Client: Here are my target, a bacterial O-methyltransferase domain-containing protein, and my antibody Fv.

Target: MHLVSKDIEKYCKDYSLDDTDLLKELSKTTWETEDKPQMLCGSLVGGLLQMLIKISGAKRVLEIGMFTGYSTLKMAEALPTDGEIHSCELMEKHIVTAKSWFKKSDVNYKISIHKGEAEESLEEFRAGSFDMMFVDADKTGYPEYYRKGTMLLKKGGIAIFDNMLWSGSVLNPEDDDAKALRETAELIKNDSRLEQLLLPVRDGLMIYRKII

Starting Fv: VH: QVQLQQSDAELVKPGASVKISCKASGYVFINDKMHWAKQKPEQGLEWIGYINPATGSTKYNEKFKGKATLTADKSSSTAYMQLNSLTSEDSAVYFCKRDIEHHWGQGTTLTVSS VL: DIQMTQSPASLSVSVGETVTITCRASENIKDFFAWYQQKQGKSPQLLVYAASSLGDGVPSRFSGSGSGTQYSLKINSLQSEDFGSYYCQHDRHRRITFGGGTRLEIK

Predicted structure:
Amino acid sequence: MHLVSKDIEKYCKDYSLDDTDLLKELSKTTWETEDKPQMLCGSLVGGLLQMLIKISGAKRVLEIGMFTGYSTLKMAEALPTDGEIHSCELMEKHIVTAKSWFKKSDVNYKISIHKGEAEESLEEFRAGSFDMMFVDADKTGYPEYYRKGTMLLKKGGIAIFDNMLWSGSVLNPEDDDAKALRETAELIKNDSRLEQLLLPVRDGLMIYRKII
Amino acid sequence: QVQLQQSDAELVKPGASVKISCKASGYVFINDKMHWAKQKPEQGLEWIGYINPATGSTKYNEKFKGKATLTADKSSSTAYMQLNSLTSEDSAVYFCKRDIEHHWGQGTTLTVSS
Amino acid sequence: DIQMTQSPASLSVSVGETVTITCRASENIKDFFAWYQQKQGKSPQLLVYAASSLGDGVPSRFSGSGSGTQYSLKINSLQSEDFGSYYCQHDRHRRITFGGGTRLEIK
């Protein structure tokens, strides 16, 4: 989704830190070979995730939805040398693709992959054990990822949910994805544990911080 | 080069316990789960369970609850399976296997004999 | 528990023939499915993951197919090194069940 003109978005990208050559190749290959390449979060969202990691000092990150590994690598590059990222991914084909890219990087050792349905993988983690969470997976699952994921965040931890605008469909939701995204936004708004900010960046970023 | 090196064959008496090891090298041990499987000569493969070495979380096949206990030592990159109250039905080859990567250990033969 | 029914239990075939081994799952396993080959005295070796993707270094005469509850392994133009046992496996819900195995003997 592009809430601004493509020229303005390009201007923003031109004045942001470039992706590494590896990430550029990953992005190009994803666009050439995958059925739904638009699932990549892109360099502006990826850059924001890196900034949030560095500013917050996050060491342990949960990711729900890995796809071909773009956001995983972006976040792993920003983590400290003892940092960890735990990525939940349903599709083994995506896991194999992502691992082929991770092996070419010097941050592979930071990455743990959890194959299967994210709801089941999330049960392995201890409450309050993550500094940061990024959610970019099946939209109908977002309410449950919010419920379980918020329990897994430390006090002071932050969450980022991508695609919270769904190309504007959340304003008059008719399909299950748009309904789930609007439900998730309502749940987050009414949660007294959280401070929340919904940004109109790309397809919408919900950012929240766990205060209790 | 990834390697899963299992401990040597064991000959034990009925009623005893045994602890089989699987030492991982060539990858970051906590980045993948470790499964265990049993194979008797005239029977196929049976899944025992797995351990997530990053969290200590385990999952077991119901048949092996109370029989098998899975542990992991992060500092030595080694997964362990303890088998309790051994009988002749426990005589088998036991394998460790990675979850995401499909690497297998070489197998450990357990013989339970009086 | 998800049950895996593998057939046939054994086959005796000649070099150059084509064989198909099948597995049926008791419920939809969403391509959480693999095929392994095991030579006598050795560990299992991956042939196919995610139902249809070939493992590294696996000859193209092997192919996997299927979805849902029905899966197959096809071996075209058998070679003498293909004899051994074959096992299917599901890993849905982070549990594993193996099929009963197929012993492939070369005439």

How does the Fv sit?

Consultant: The structures and binding outcomes here are all computed, and none is measured. Numbering is sequential along each chain, and residues without a VH or VL label are the target's.

The Fv covers a target strand, I111 to K115, and the helices beside it. CDR-H1 meets the strand, CDR-H2 reaches E124 and F125, and CDR-H3 lies against I95, K99 and K115. VL spans E92 and K93 across to E117 and E120.

Client: What does VL Y49K do? That framework tyrosine rests against E92 and V96.

Consultant: It is predicted to impair binding severely, leaving no reliable pose. Lysine could pair with E92, but probably cannot replace the ring's broad packing surface.

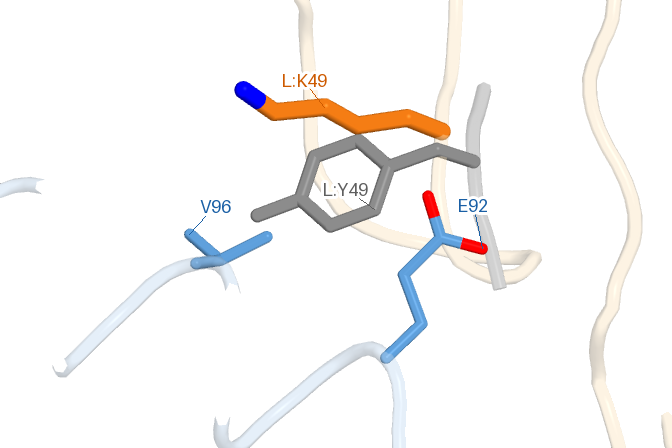
VL Y49K beside target E92 and V96, with the old side chain gray, the new one orange and target residues blue. Throughout, dashed lines are the polar contacts of just the one model drawn; the text counts only contacts that most of the models share.

Client: And VL K30F with VL S53T? The lysine forms a salt bridge with E117, while the serine grazes K93.

Consultant: The pair is predicted to impair binding greatly, and the placement becomes uncertain. Losing the bridge is a plausible cause, though neither substitution is isolated.

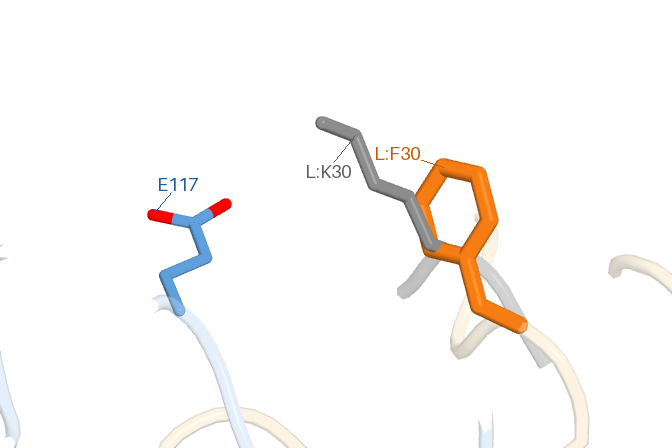
VL K30F with target E117.

Client: What about VH Y50L, VL D91H and VL R92K? The original residues hydrogen-bond to E124, bridge to K115 and bridge to E117, respectively.

Consultant: Again no dependable pose emerges, and the variant is predicted to impair binding sharply. Disturbing several polar anchors together may be too much.

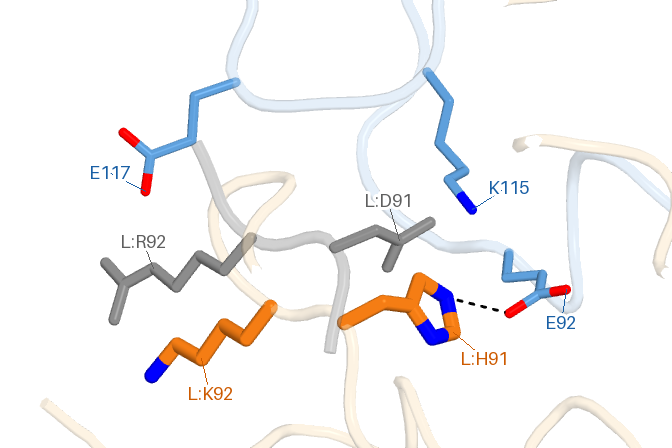
VL D91H and VL R92K with target E92, K115 and E117.

Client: VL F32 lies against L90 and G116. How does VL F32L fare?

Consultant: Predicted binding is about the same, so the starting design stays. Leucine keeps L90 but loses G116, suggesting that the full ring is dispensable.

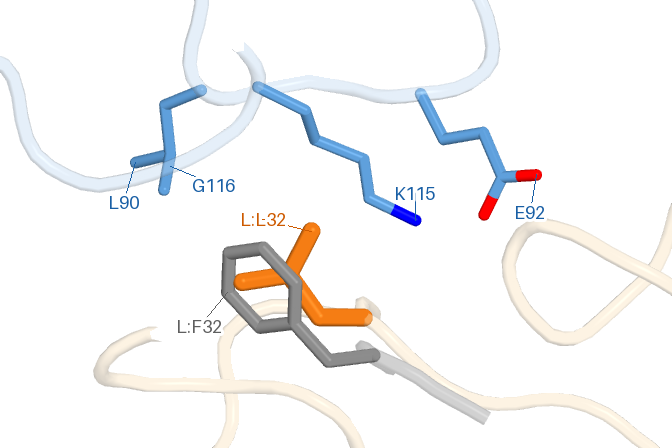
VL F32L with target L90, E92, K115 and G116.

Client: What of VH H102N, where the histidine hydrogen-bonds to E92?

Consultant: This is predicted to improve binding and becomes the best design so far. The asparagine makes no lasting contact, but the backbone of VH I100 now bonds to K99, and VL R94 to the backbone of K115. The benefit may come from that resettling.

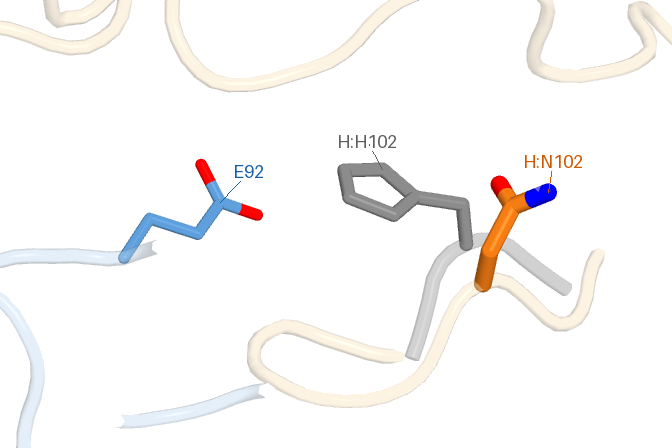
VH H102N with target E92.

Client: Next come VL S52D and VL R94K. The serine has no stable partner, while the arginine contacts the K115 backbone, E120 and S121, and bridges to E124.

Consultant: Together they are predicted to improve binding, and both carry forward. VL D52 forms a salt bridge with K93. VL K94 keeps the arginine's partners except E124, which VH K33 picks up. The added charge pairing could explain the gain, but the credit is shared.

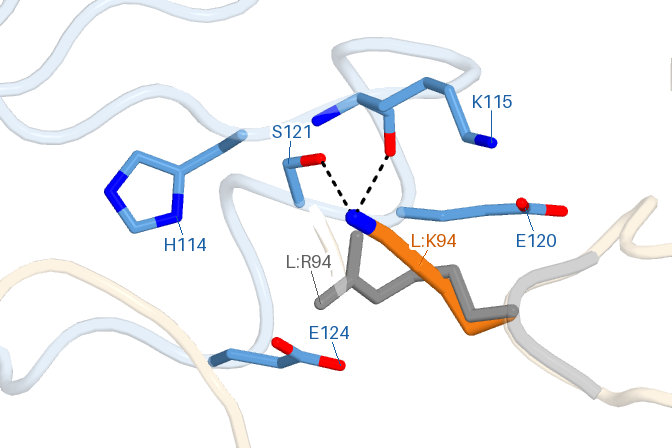
VL R94K with target H114, K115, E120, S121 and E124.

Client: VH I30 only brushes S112. What happens with VH I30Y?

Consultant: It is predicted to leave binding essentially unchanged and is not kept. Tyrosine merely skims E84 and S112, so its bulk apparently finds little to pack against.

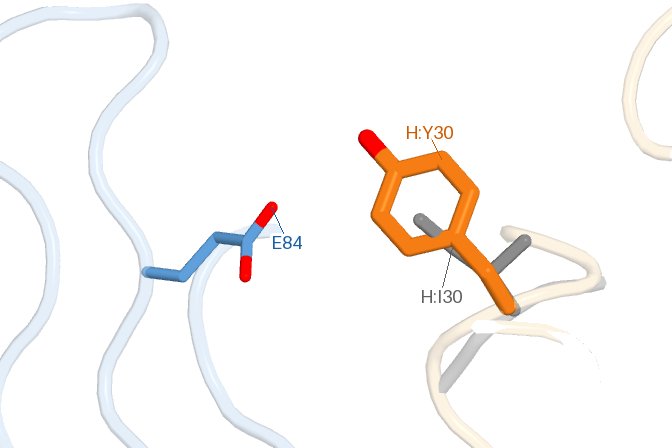
VH I30Y with target E84.

Client: How about VL K30L with VL K94R? The first lysine pairs with E117, and the second meets K115, E120 and S121.

Consultant: They are predicted to impair binding drastically, with no convincing pose. Earlier designs accommodate VL R94, so suspicion falls on losing the E117 bridge, although that remains an inference.

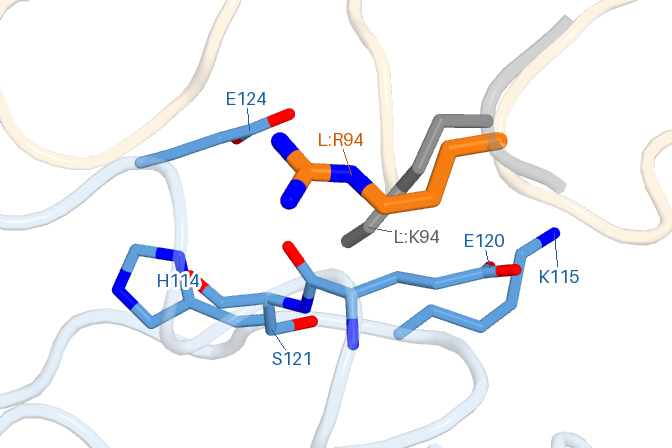
VL K94R, laid onto the earlier design's pose, with target H114, K115, E120, S121 and E124.

Client: VH E101 forms salt bridges with K99 and K103. What does VH E101P do?

Consultant: Proline is predicted to improve binding, giving a new best design so far. It hardly touches K99, and the VH K33 bridge to E124 goes too. However, the VH I30 backbone now bonds to S112, and VH N31 pairs backbone to backbone with I113. A stiffer CDR-H3 may help CDR-H1 settle along the strand.

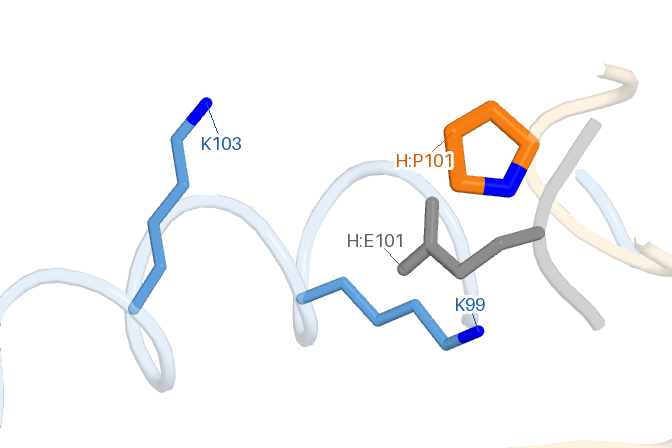
VH E101P with target K99 and K103.

Client: And VH N31Q? The asparagine hydrogen-bonds to N108 and the backbones of I111 and I113.

Consultant: Predicted binding holds roughly level, so the asparagine stays. Glutamine preserves those bonds and adds packing on K99 and I113, without evident benefit.

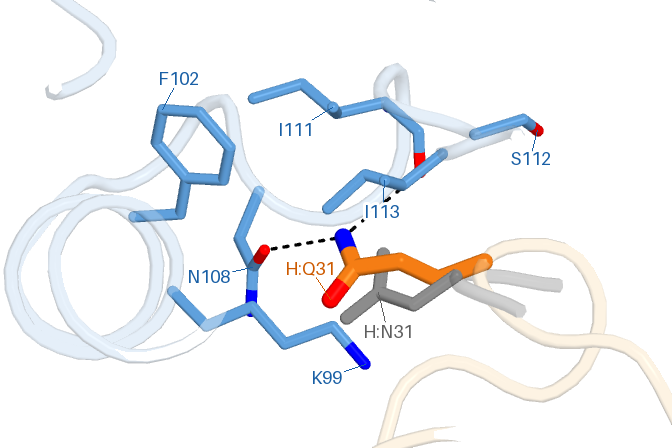
VH N31Q with target K99, F102, N108, I111, S112 and I113.

Client: Suppose that asparagine changes through VH N31A, alongside VH T55Y, whose threonine rests on F125?

Consultant: That variant is predicted to impair binding heavily. Tyrosine spreads over H86, H114, E124 and F125, while alanine retains only the I113 backbone pairing. The missing bonds to N108 and I111 may matter, or the ring may fit poorly.

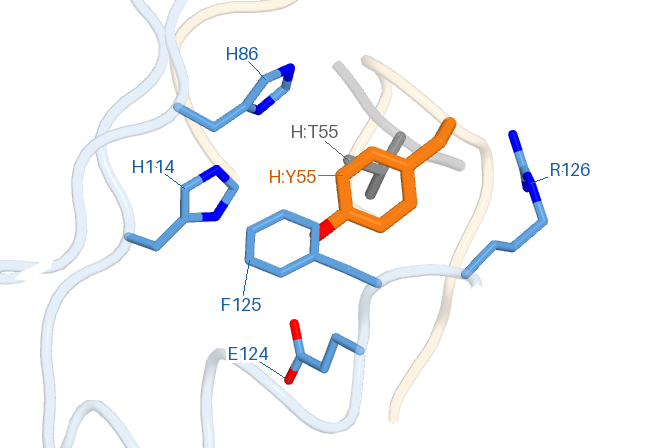
VH T55Y with target H86, H114, E124, F125 and R126.

Client: VH D32 bridges to K99. What about VH D32E?

Consultant: Though chemically conservative, it is predicted to impair binding greatly. The bridge survives, but CDR-H1 loses its backbone bonds to S112 and I113. The extra methylene probably pushes the loop off the strand.

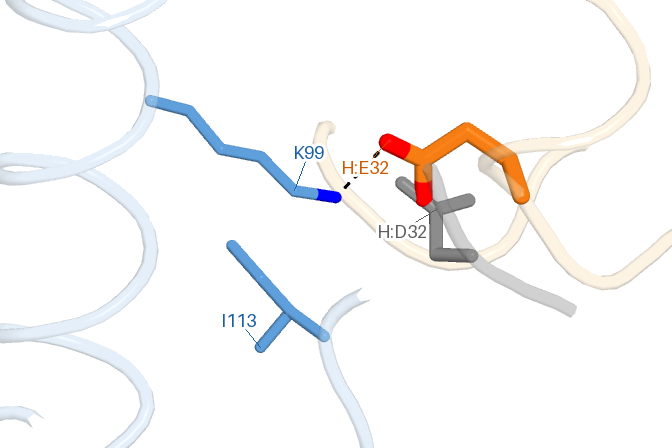
VH D32E with target K99 and I113.

Client: Then VH D99K with VH P101E? The old residues lightly touch K115 and K99, respectively.

Consultant: These are predicted to impair binding severely, and no trustworthy pose remains. The new lysine may be repelled by K115, while the reversion gives up the proline's advantage.

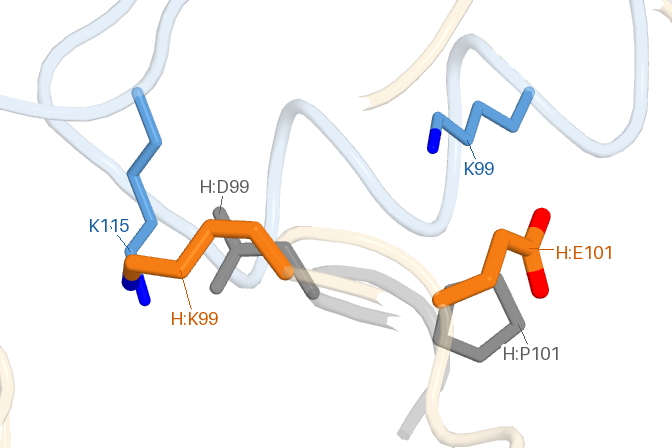
VH D99K and VH P101E, laid onto the earlier design's pose, with target K99 and K115.

Client: What of VH N31R with VH D99Q? The asparagine holds N108, I111 and I113, and the aspartate skims K115.

Consultant: The combination is predicted to impair binding sharply. The pose shifts, with arginine bonding to S112 and the Y109 backbone instead, while glutamine still only skims K115. Arginine may be too long for the strand pairing, but both substitutions could contribute.

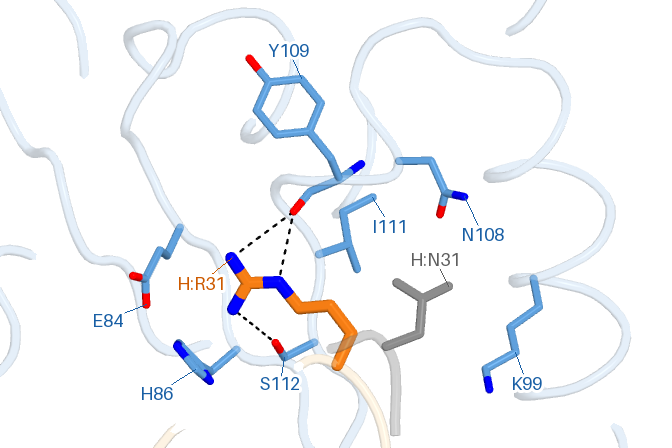
VH N31R with target E84, H86, K99, N108, Y109, I111 and S112.

Client: How do VH N31Q, VH S57A and VH N102H fare together? VH N31 has those same bonds, the serine grazes E124, and VH N102 has no regular partner.

Consultant: The trio is predicted to improve binding and is carried forward. Glutamine adds packing on K99 and I113, alanine packs against E124, and histidine regains E92. VH N52 also bonds to E124, and VH D99 bridges to K115. Glutamine alone is neutral and removing the histidine helps earlier, so the gain may depend on the alanine or on context.

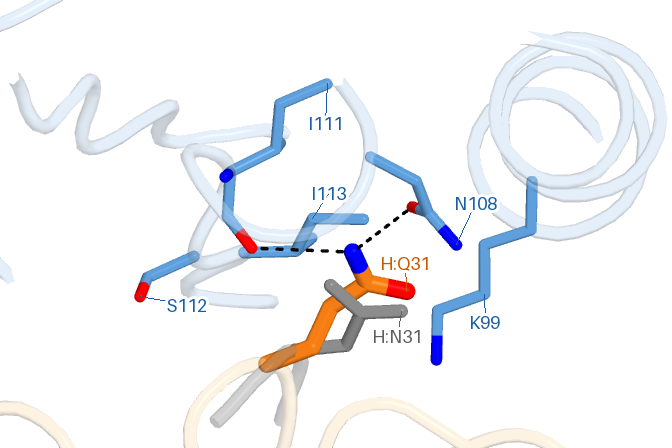
VH N31Q with target K99, N108, I111, S112 and I113.

Client: VH I100 nestles against E92, I95 and K115, with a backbone bond to K99. What does VH I100Y do?

Consultant: It is predicted to impair binding, so isoleucine stays. Tyrosine reaches I113 and bonds to its backbone, but the VH D99 bridge to K115 and the VH N52 bond to E124 disappear. The larger ring likely displaces its neighbours.

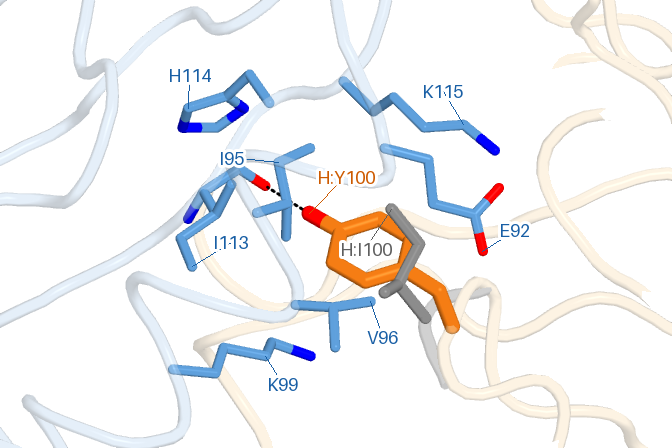
VH I100Y with target E92, I95, V96, K99, I113, H114 and K115.

Client: And VH P101Y, VL S53Y and VL D91W? The proline brushes K99, the serine brushes K93, and the aspartate bridges to K115 near the like-charged E92.

Consultant: This set is predicted to impair binding drastically, with no credible placement. Crowding by the rings or loss of the bridge could be responsible.

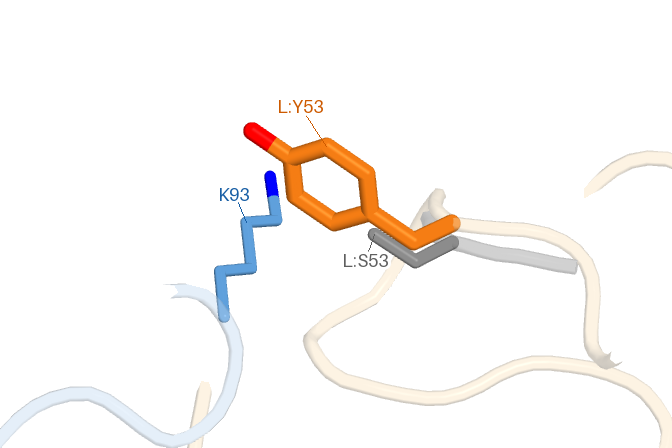
VL S53Y, laid onto the earlier design's pose, with target K93.

Client: Which design is best overall?

Consultant: The one carrying VH N31Q, VH S57A, VH E101P, VL S52D and VL R94K, with VH H102 restored. Its modelled interface is confident, and it is predicted to improve binding greatly over the start.

Final Fv: VH: QVQLQQSDAELVKPGASVKISCKASGYVFIQDKMHWAKQKPEQGLEWIGYINPATGATKYNEKFKGKATLTADKSSSTAYMQLNSLTSEDSAVYFCKRDIPHHWGQGTTLTVSS VL: DIQMTQSPASLSVSVGETVTITCRASENIKDFFAWYQQKQGKSPQLLVYAADSLGDGVPSRFSGSGSGTQYSLKINSLQSEDFGSYYCQHDRHKRITFGGGTRLEIK

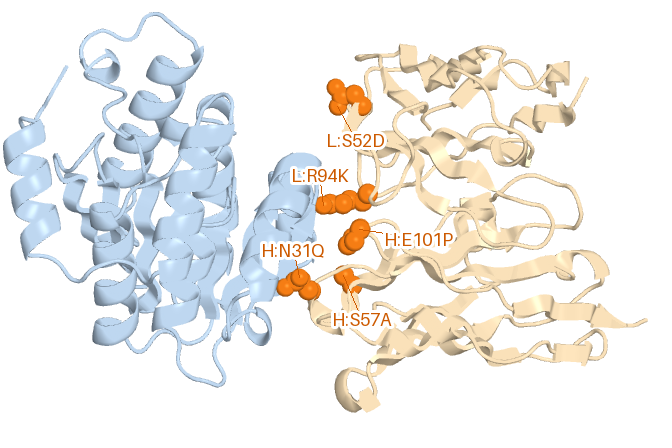
The whole final complex, with the target pale blue, the binder pale orange and side chains that differ from the start as orange spheres.

Client: So what does this target want from a binder?

Consultant: The predictions favor a CDR-H1 paired with the target strand, supported by an amide at VH 31, a short aspartate at VH 32 and proline at VH 101. They favor compact packing from VH I100 and an aromatic ring at VL 49.

The preferred design also matches the target's charges, though most pairs are never examined alone. VL D52 faces K93, VL D91 and VH D99 face K115, and VL K30 and VL R92 face E117. VH Y50 and VH N52 hydrogen-bond to E124, while VL K94 reaches K115 and S121.

The predictions argue against lengthening VH D32, enlarging VH I100 or putting lysine at VL 49, and more tentatively against a hydrophobic residue at VL 30. Extra contacts seem to offer little when they cost the strand pairing or nearby polar bonds.